# Shaping a minibinder against a Sel1 repeat protein

The surface covered by this binder is mostly helical. It runs from a tryptophan, a tyrosine and several alanines near the start of the target chain, across a short loop, to the C-terminal helix, with charged side chains scattered around it. The target is a Sel1 repeat family protein from Alphaproteobacteria, possibly one domain of it, and the binder has 92 residues in five helices.

Target sequence: MGLNNPPRPSEASIWYGKAAEAGLPQAQHNLGLLRAEGRGVRKDIILAYFWLKVSSQKLISSRKALNNLHKSQKFSKDQIRKINQLLRAYYYKN

Starting binder: SKLEEKLIKLKKEVKEKPEPKFAISEAEIEAAEAEGKSPEEAFKEYAESKATAKEKKEYKKLLIKIYKLMEEVLKQPNAEEILERLFAEASN

Predicted starting complex, target first:
């Protein structure tokens, strides 16, 4: 919901997505924030939590953002289950 | 601008390489959800990338360079104009 400046966040979010998939913690963090706010991508609190949780293994800023998300958002049992499924899929390659 | 020129060159270099598979994408997550599959099921069906470890490492280096330059673009006062030009270039 809601469009934000800059008018071409989809270009940045494309490359953030590719870098996040490749394991770059800063890109994972930024994509998580974009998903939490719906800036240039559809708002998705499940994906926001997922990326912030992944990046929080490397970044204190991600851990802080995740804590803030917990304070501002109540996650249902189903949402928690889905987040855990995403985390297992992400780490499966090991 | 030099920043913009570097991005265009790097994006072209990435475009010329087969994209390796690192992890499940957001698009694949959405598609799995629509099909009623778990993300784990979707990722297990993932075809193993034919890219070698060296090719994956080189591709990742290019993505990191693009990511860092994109961060610099977002700091520019005319970031919106730069992003519009980059988007138009990618659409051609």
């Amino acid at each position: 919901m809601g469009l934000n400046n800059p008018p071409r966040p989809s270009e940045a979010s494309i490359w953030y997505g590719k870098a996040a998939e490749a394991g770059l913690p800063q890109a994972q963090h930024n994509l998580g924030l974009l998903r939490a706010e719906g800036r240039g991508v559809r708002k998705d609190i499940i994906l926001a939590y997922f990326w912030l949780k992944v990046s929080s293994q490397k970044l204190i800023s991600s851990r802080k953002a995740l804590n803030n998300l917990h304070k501002s958002q109540k996650f249902s049992k189903d949402q928690i289950r889905k987040i855990n499924q995403l985390l297992r899929a992400y780490y499966y390659k090991n | 601008s030099k920043l913009e020129e570097k991005l265009i060159k790097l994006k072209k270099e990435v475009k010329e390489k087969p994209e390796p598979k690192f992890a499940i994408s957001e698009a694949e997550i959405e598609a799995a959800e629509a099909e009623g599959k778990s993300p784990e099921e979707a990722f297990k069906e993932y075809a193993e990338s034919k890219a070698t470890a060296k090719e994956k490492k080189e591709y990742k280096k290019l993505l990191i360079k693009i990511y860092k330059l994109m961060e610099e673009v977002l700091k520019q006062p005319n970031a919106e104009e730069i992003l519009e030009r980059l988007f138009a270039e990618a659409s051609n």

Every structure and outcome here comes from a prediction model, not from an experiment. Each design adds mutations to the incumbent, the best binder so far, and is compared with it.

## Design 1

The mutations are P to I at position 39, in helix 3, and F to M at position 87, in helix 5. P39 rests on target Q85 and L86, while F87 grazes target S10 and E11.

The score puts this design level with the incumbent, which stays. I39 keeps the proline's partners, and flexible M87 lies closer against S10 and E11, without evident benefit.

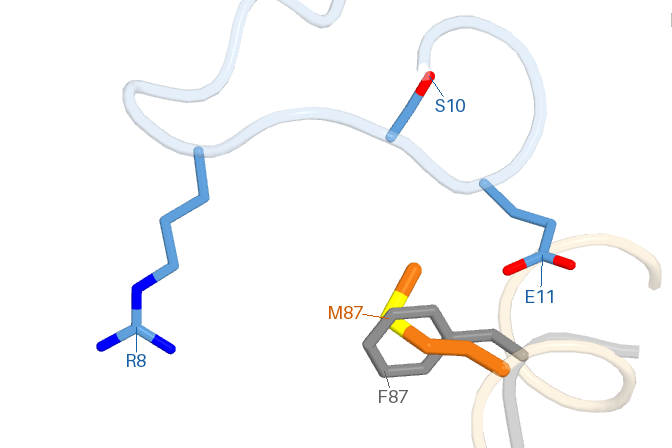
F to M at position 87 beside target R8, S10 and E11, with the old side chain gray, the new one orange and target residues blue. Here and below, any dashes link polar atoms that lie close in one sampled model; the description keeps to bonds found in a majority of the models.

## Design 2

Here K becomes Q at position 11, in helix 1, and F becomes H at position 22, in a loop. K11 forms a salt bridge with target E11 and lies against target W15. F22 covers target E21 and A22.

By the score, the result is far inferior. The model cannot place the binder with confidence, so no new contacts can be read. Both mutations reduce nonpolar surface, a possible cause.

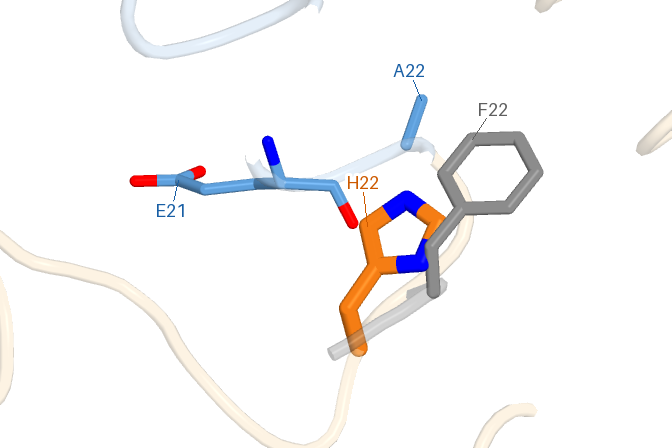
F to H at position 22, with target E21 and A22.

## Design 3

This design changes E to P at position 40, in helix 3, and L to F at position 63, in helix 4. E40 pairs with target R88 and touches target A89. L63 sits against target W15 and K18.

It is far inferior by the score, with no reliable binding pose. Proline removes a charge and a backbone hydrogen-bond donor, and phenylalanine may crowd W15. Either could be responsible.

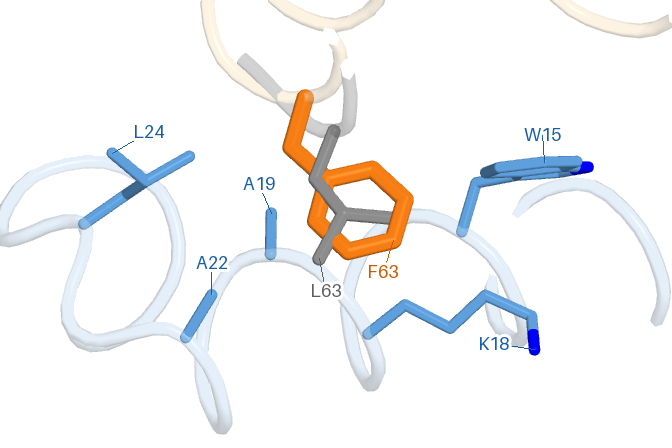
L to F at position 63, among target W15, K18, A19, A22 and L24.

## Design 4

The mutations are K to M at position 11 and F to A at position 87. The lysine contacts target E11 and W15, and the phenylalanine only brushes target S10 and E11.

This design is superior by the score and becomes the incumbent, carrying both mutations forward. M11 gives up the salt bridge but stays on W15, A87 skims E11, and binder M70 gains contact with target Y16. Methionine plausibly suits the indole ring better than a charged residue does, though its effect cannot be separated from the alanine's.

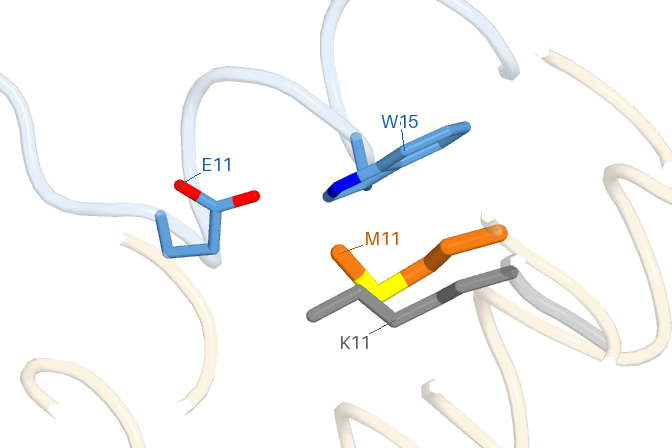
K to M at position 11, with target E11 and W15.

## Design 5

Next come E to R at position 71, in helix 4, and L to F at position 83, in helix 5. E71 hydrogen-bonds to target Y16, and L83 lies on target E11 and A12.

The score rates the pair inferior. R71 loses the hydrogen bond, and F83 retains only A12. Both larger side chains may fit this edge of the site poorly.

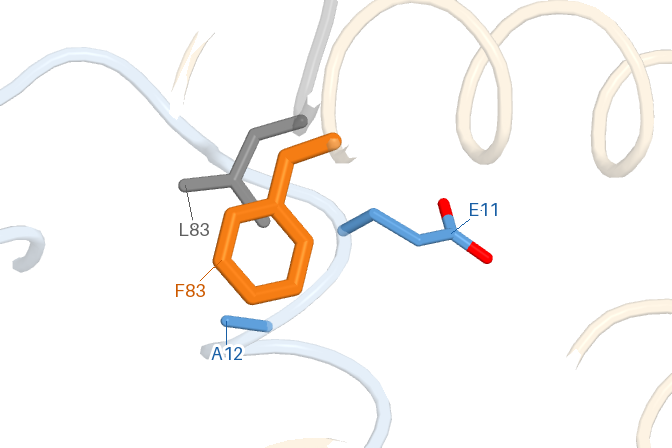
L to F at position 83, with target E11 and A12.

## Design 6

K changes to R at position 44, in helix 3, and A to L at position 87. K44 leans on target Y92, while A87 has only a glancing contact with target E11.

The design is inferior by the score. L87 reaches E11, but R44 finds no lasting partner and binder L74 shifts from target A12 to Y16. These small exchanges do not clearly explain the decline.

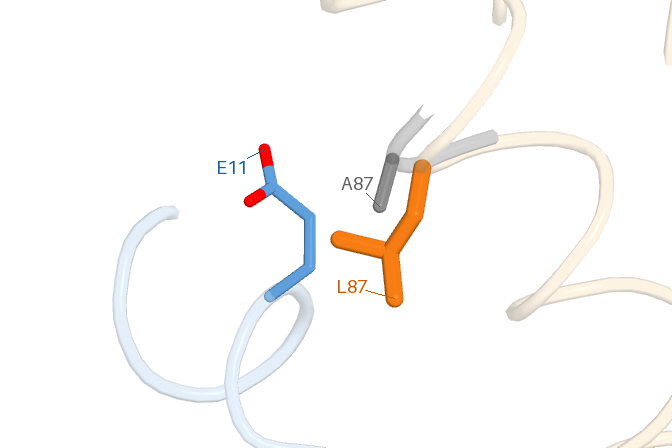
A to L at position 87, beside target E11.

## Design 7

The mutations are F to I at position 43, in helix 3, and M to F at position 70, in helix 4. F43 meets target Y92, and M70 spans target A12, W15 and Y16.

The outcome is far inferior by the score. I43 no longer holds Y92, F70 trades Y16 for target E11, and binder K60 loses its hydrogen bond to the backbone of target A22. A shorter side chain at one site and a rigid ring at the other may together unsettle the fit.

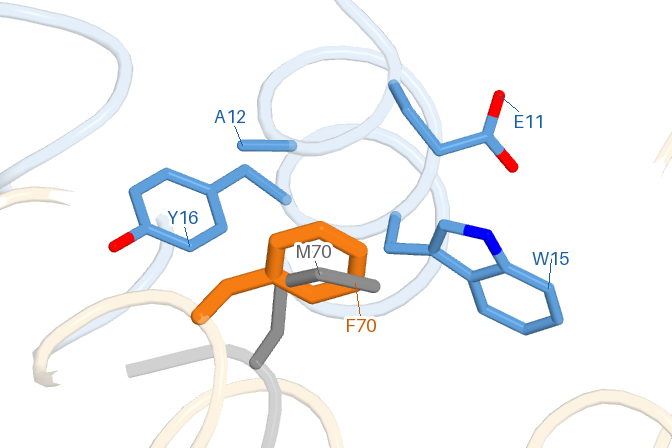
M to F at position 70, with target E11, A12, W15 and Y16.

## Design 8

This design takes K to Y at position 44 and K to S at position 60, in helix 4. K44 touches target Y92. K60 lies on target A22 and hydrogen-bonds to its backbone.

By the score it is inferior to the incumbent. Y44 makes no stable contact, and S60 hardly reaches A22. Serine is probably too short to replace lysine's bond to the backbone.

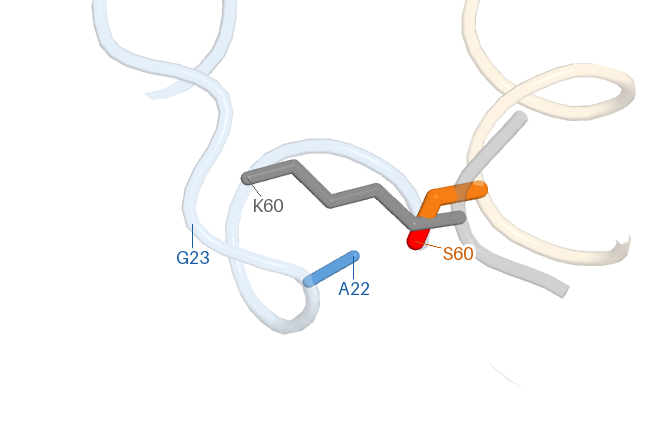
K to S at position 60, near target A22 and G23.

## Design 9

The mutations are F to L at position 22, which covers target E21 and A22, and F to Y at position 43, which meets target Y92.

These conservative changes prove inferior by the score. Y43 keeps Y92, but L22 holds only A22, and binder K60 loses its backbone hydrogen bond. Leucine may cover this patch less well than a broad ring.

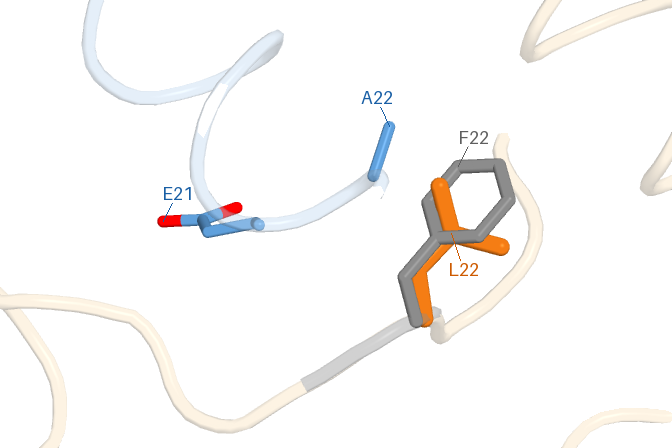
F to L at position 22, with target E21 and A22.

## Design 10

E becomes L at position 40, and Y becomes H at position 67, in helix 4. E40 forms the salt bridge with target R88. Y67 nestles among target Y16, A19, L24, Q26 and A27 and hydrogen-bonds to target N30.

The two binders are comparable by the score, so the incumbent remains. L40 lies on target A89 and Y92, perhaps offsetting the lost salt bridge. H67 loses A19 and N30 but keeps the other partners, suggesting that a smaller aromatic ring can do much of the job.

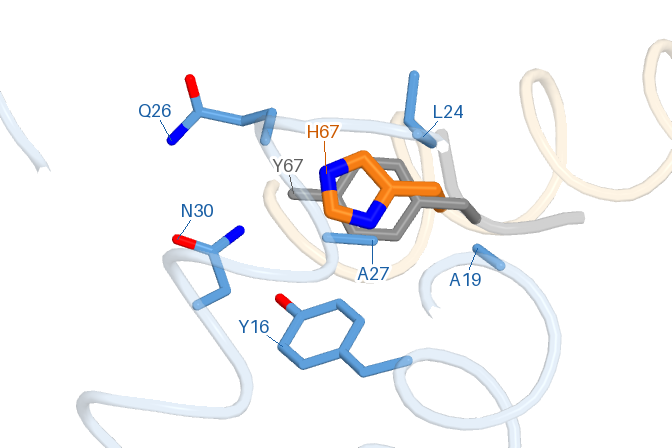
Y to H at position 67, among target Y16, A19, L24, Q26, A27 and N30.

## Design 11

The mutations are S to L at position 25, in the loop, and L to N at position 83. S25 grazes target E21, and L83 covers target E11 and A12.

The score marks this design as inferior. L25 settles on E21, and N83 hydrogen-bonds to the backbone of E11 and A12, but binder I24, K44 and L74 lose contacts. The new bonds may not repay the cost of stripping water from a polar amide.

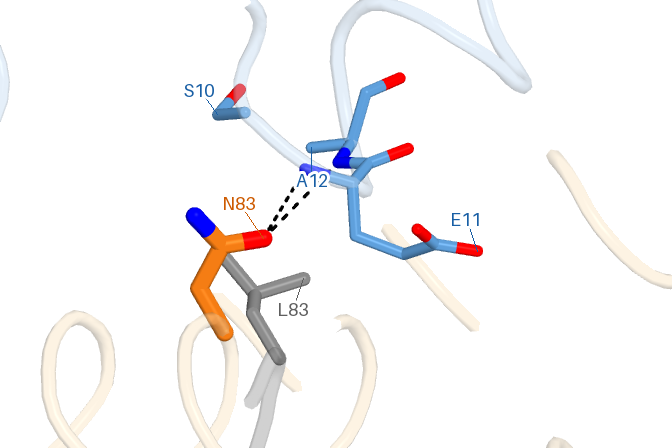
L to N at position 83, with target S10, E11 and A12.

## Design 12

Here F changes to S at position 22, and E to D at position 40. F22 lies across target E21 and A22, while E40 contacts target R88 and A89.

The result is inferior by the score. D40 keeps the salt bridge but loses the packing around it, and S22 scarcely touches E21. The binder loop rearranges, breaking the pairing of its E19 with target K18. Retaining a charge seems insufficient when both side chains shrink.

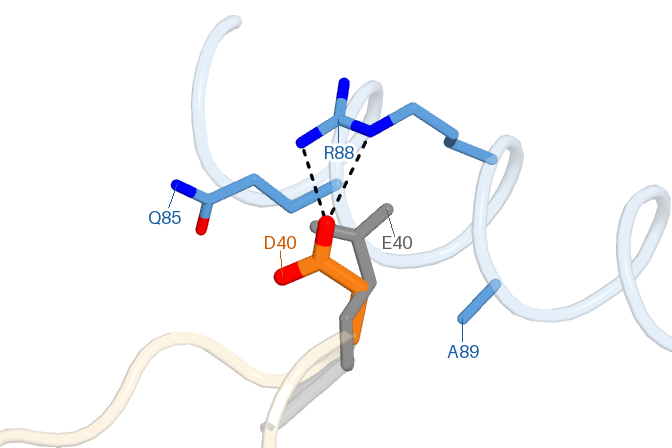
E to D at position 40, with target Q85, R88 and A89.

## Design 13

Both mutations fall in the loop: F to N at position 22, which covers target E21 and A22, and S to K at position 25, which skims E21.

This design is inferior by the score. K25 rests on E21 without forming a salt bridge, N22 only brushes target K93, and binder E19 again parts from target K18. The phenyl ring may help hold the loop in place.

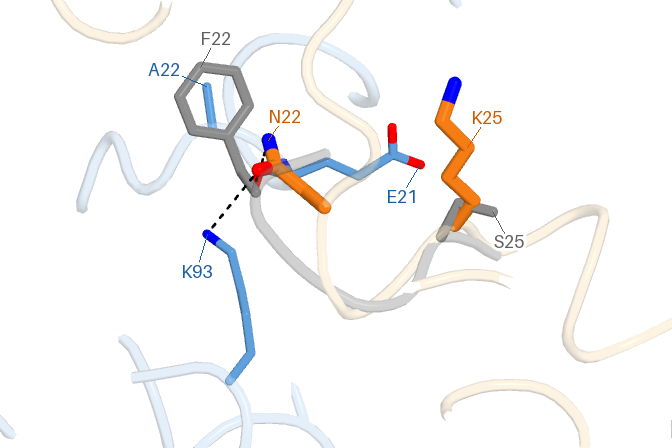
F to N at position 22 and S to K at position 25, with target E21, A22 and K93.

## Design 14

The mutations are L to Q at position 63 and Y to L at position 67. L63 lies on target W15 and K18, and Y67 fills the site between target Y16, L24 and N30.

By the score, the design is far inferior. Q63 keeps W15 but exchanges K18 for target A19, while L67 loses target Q26 and the bond to N30. Since histidine is tolerated without that bond, the likelier causes are the missing ring, a polar amide against W15, or both.

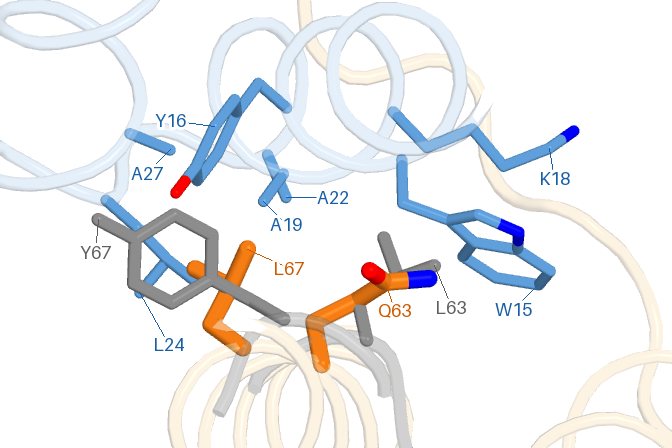
L to Q at position 63 and Y to L at position 67, with target W15, Y16, K18, A19, A22, L24 and A27.

## Design 15

This design pairs F to H at position 22 with E to V at position 40. The old residues contact target E21 and A22, and target R88 and A89, respectively.

It comes out inferior by the score. H22 keeps both partners and hydrogen-bonds to the E21 backbone, but V40 only grazes target Q85, and binder F43 leaves target Y92. Valine may lack leucine's reach. A pose survives here, so H22 alone probably does not account for design 2.

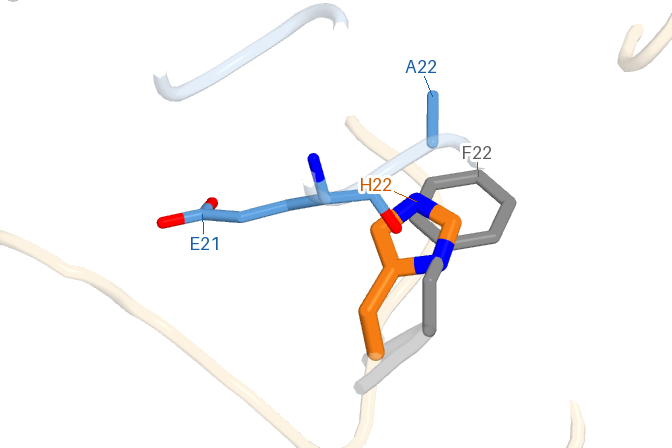
F to H at position 22, beside target E21 and A22.

## Design 16

The mutations are P to V at position 39, which rests on target Q85 and L86, and E to Q at position 71, which hydrogen-bonds to target Y16.

The score finds this design superior, and it becomes the incumbent with both mutations. Q71 preserves the hydrogen bond without a charge, V39 has no persistent target contact, and binder E80 now lies against target S10 and E11. A small shift in pose may be the benefit, but the contacts do not show which mutation produces it.

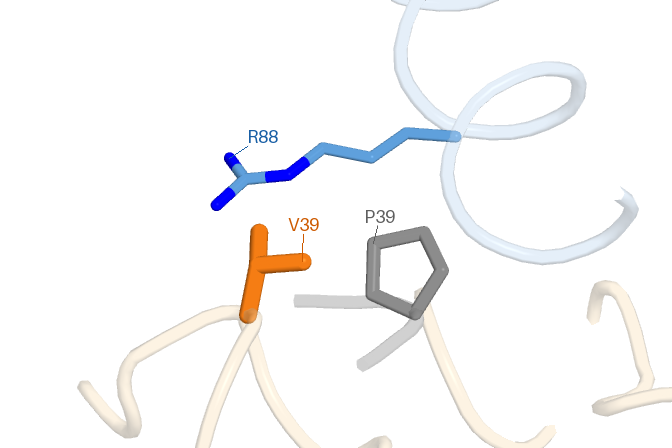
P to V at position 39 near target R88, with the old binder laid onto the new pose.

## Design 17

K changes to D at position 15, in helix 1, and A to P at position 53, in helix 4. Binder K15 just reaches target W15, while A53 has no regular target partner.

The pair is inferior by the score. Neither new residue holds the target, and binder E80 loses target S10 and E11. Aspartate and proline both form helices poorly, so the effect may be indirect.

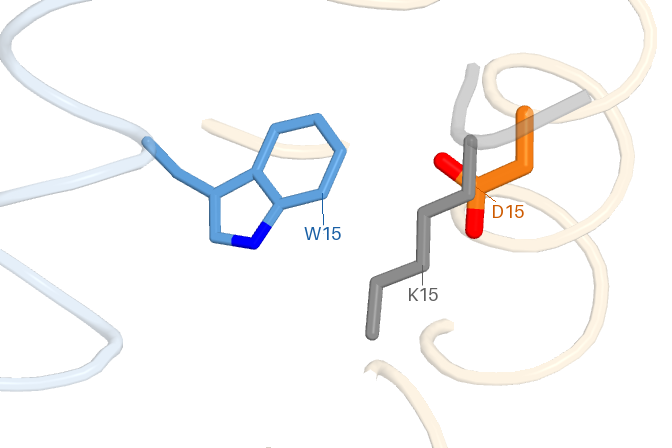
K to D at position 15, near target W15.

## Design 18

The mutations are A to L at position 47, in helix 3, and Y to D at position 67. A47 has no stable target contact. Y67 touches target Y16, L24, Q26 and A27 and bonds to target N30.

This design is far inferior by the score. L47 of the binder gains no partner, D67 retains only A27, and binder Q71 loses its bond to Y16. A short carboxylate probably leaves this largely nonpolar site underfilled.

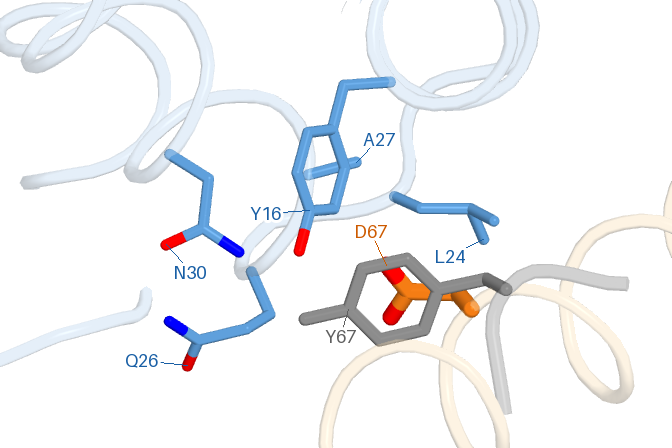
Y to D at position 67, with target Y16, L24, Q26, A27 and N30.

## Design 19

I becomes N at position 24, in the loop, alongside Y to D at position 67. I24 rests on target A89, and Y67 occupies its site between target Y16, L24 and N30.

Once more the score is far inferior. N24 leaves A89 and brushes target E21, while D67 touches only target Y16 and A27. Two large declines with different accompanying mutations point to the aspartate.

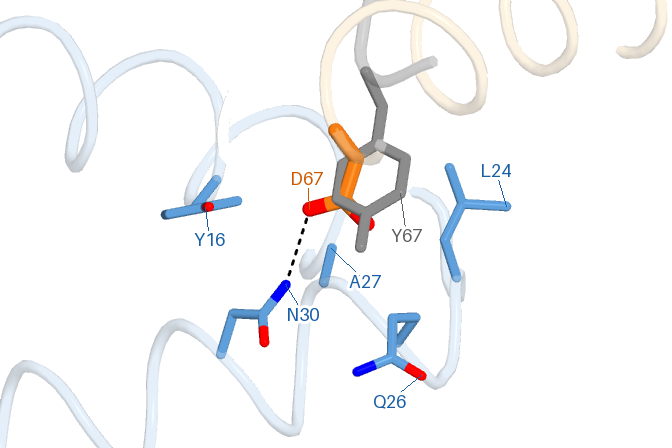
Y to D at position 67, among target Y16, L24, Q26, A27 and N30.

## What the target wants from a binder

Design 16 is the best overall, superior to the start by the score and with a confidently predicted interface. It carries M11, V39, Q71 and A87.

Final binder: SKLEEKLIKLMKEVKEKPEPKFAISEAEIEAAEAEGKSVEEAFKEYAESKATAKEKKEYKKLLIKIYKLMQEVLKQPNAEEILERLAAEASN

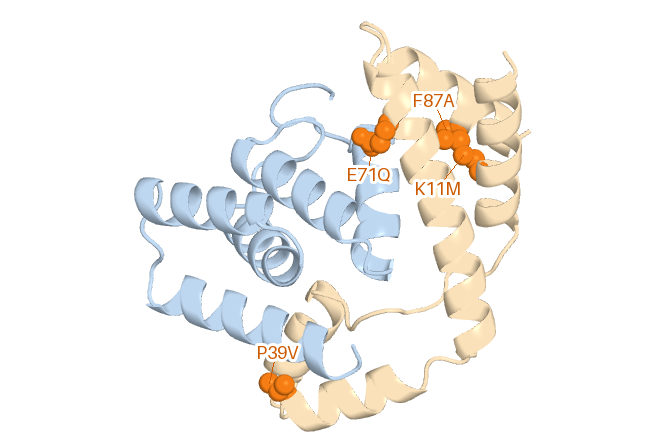
The whole final complex, with the target pale blue, the binder pale orange and the side chains that differ from the start as orange spheres.

The predictions favor an interface centered on binder helix 4. Position 67 wants an aromatic ring among target Y16, L24, Q26 and A27, with tyrosine retained and histidine tolerated. Around target W15 they favor nonpolar, nonaromatic side chains: binder M11, L63 and M70. Binder Q71 supplies a neutral hydrogen bond to target Y16, and binder K60 reaches the backbone of target A22.

At the margins, the model prefers binder F22 over target E21 and A22, binder F43 against target Y92, and binder L83 on target E11 and A12. Position 40 appears to need reach, from either glutamate or leucine, while positions 39 and 87 need little target contact.

The predictions argue most firmly against aspartate at position 67. They also disfavor replacing F22, putting phenylalanine or glutamine at 63, enlarging 70 or 83 to phenylalanine, and introducing proline into helices. Because all mutations come in pairs, these preferences remain inferences about modelled binding.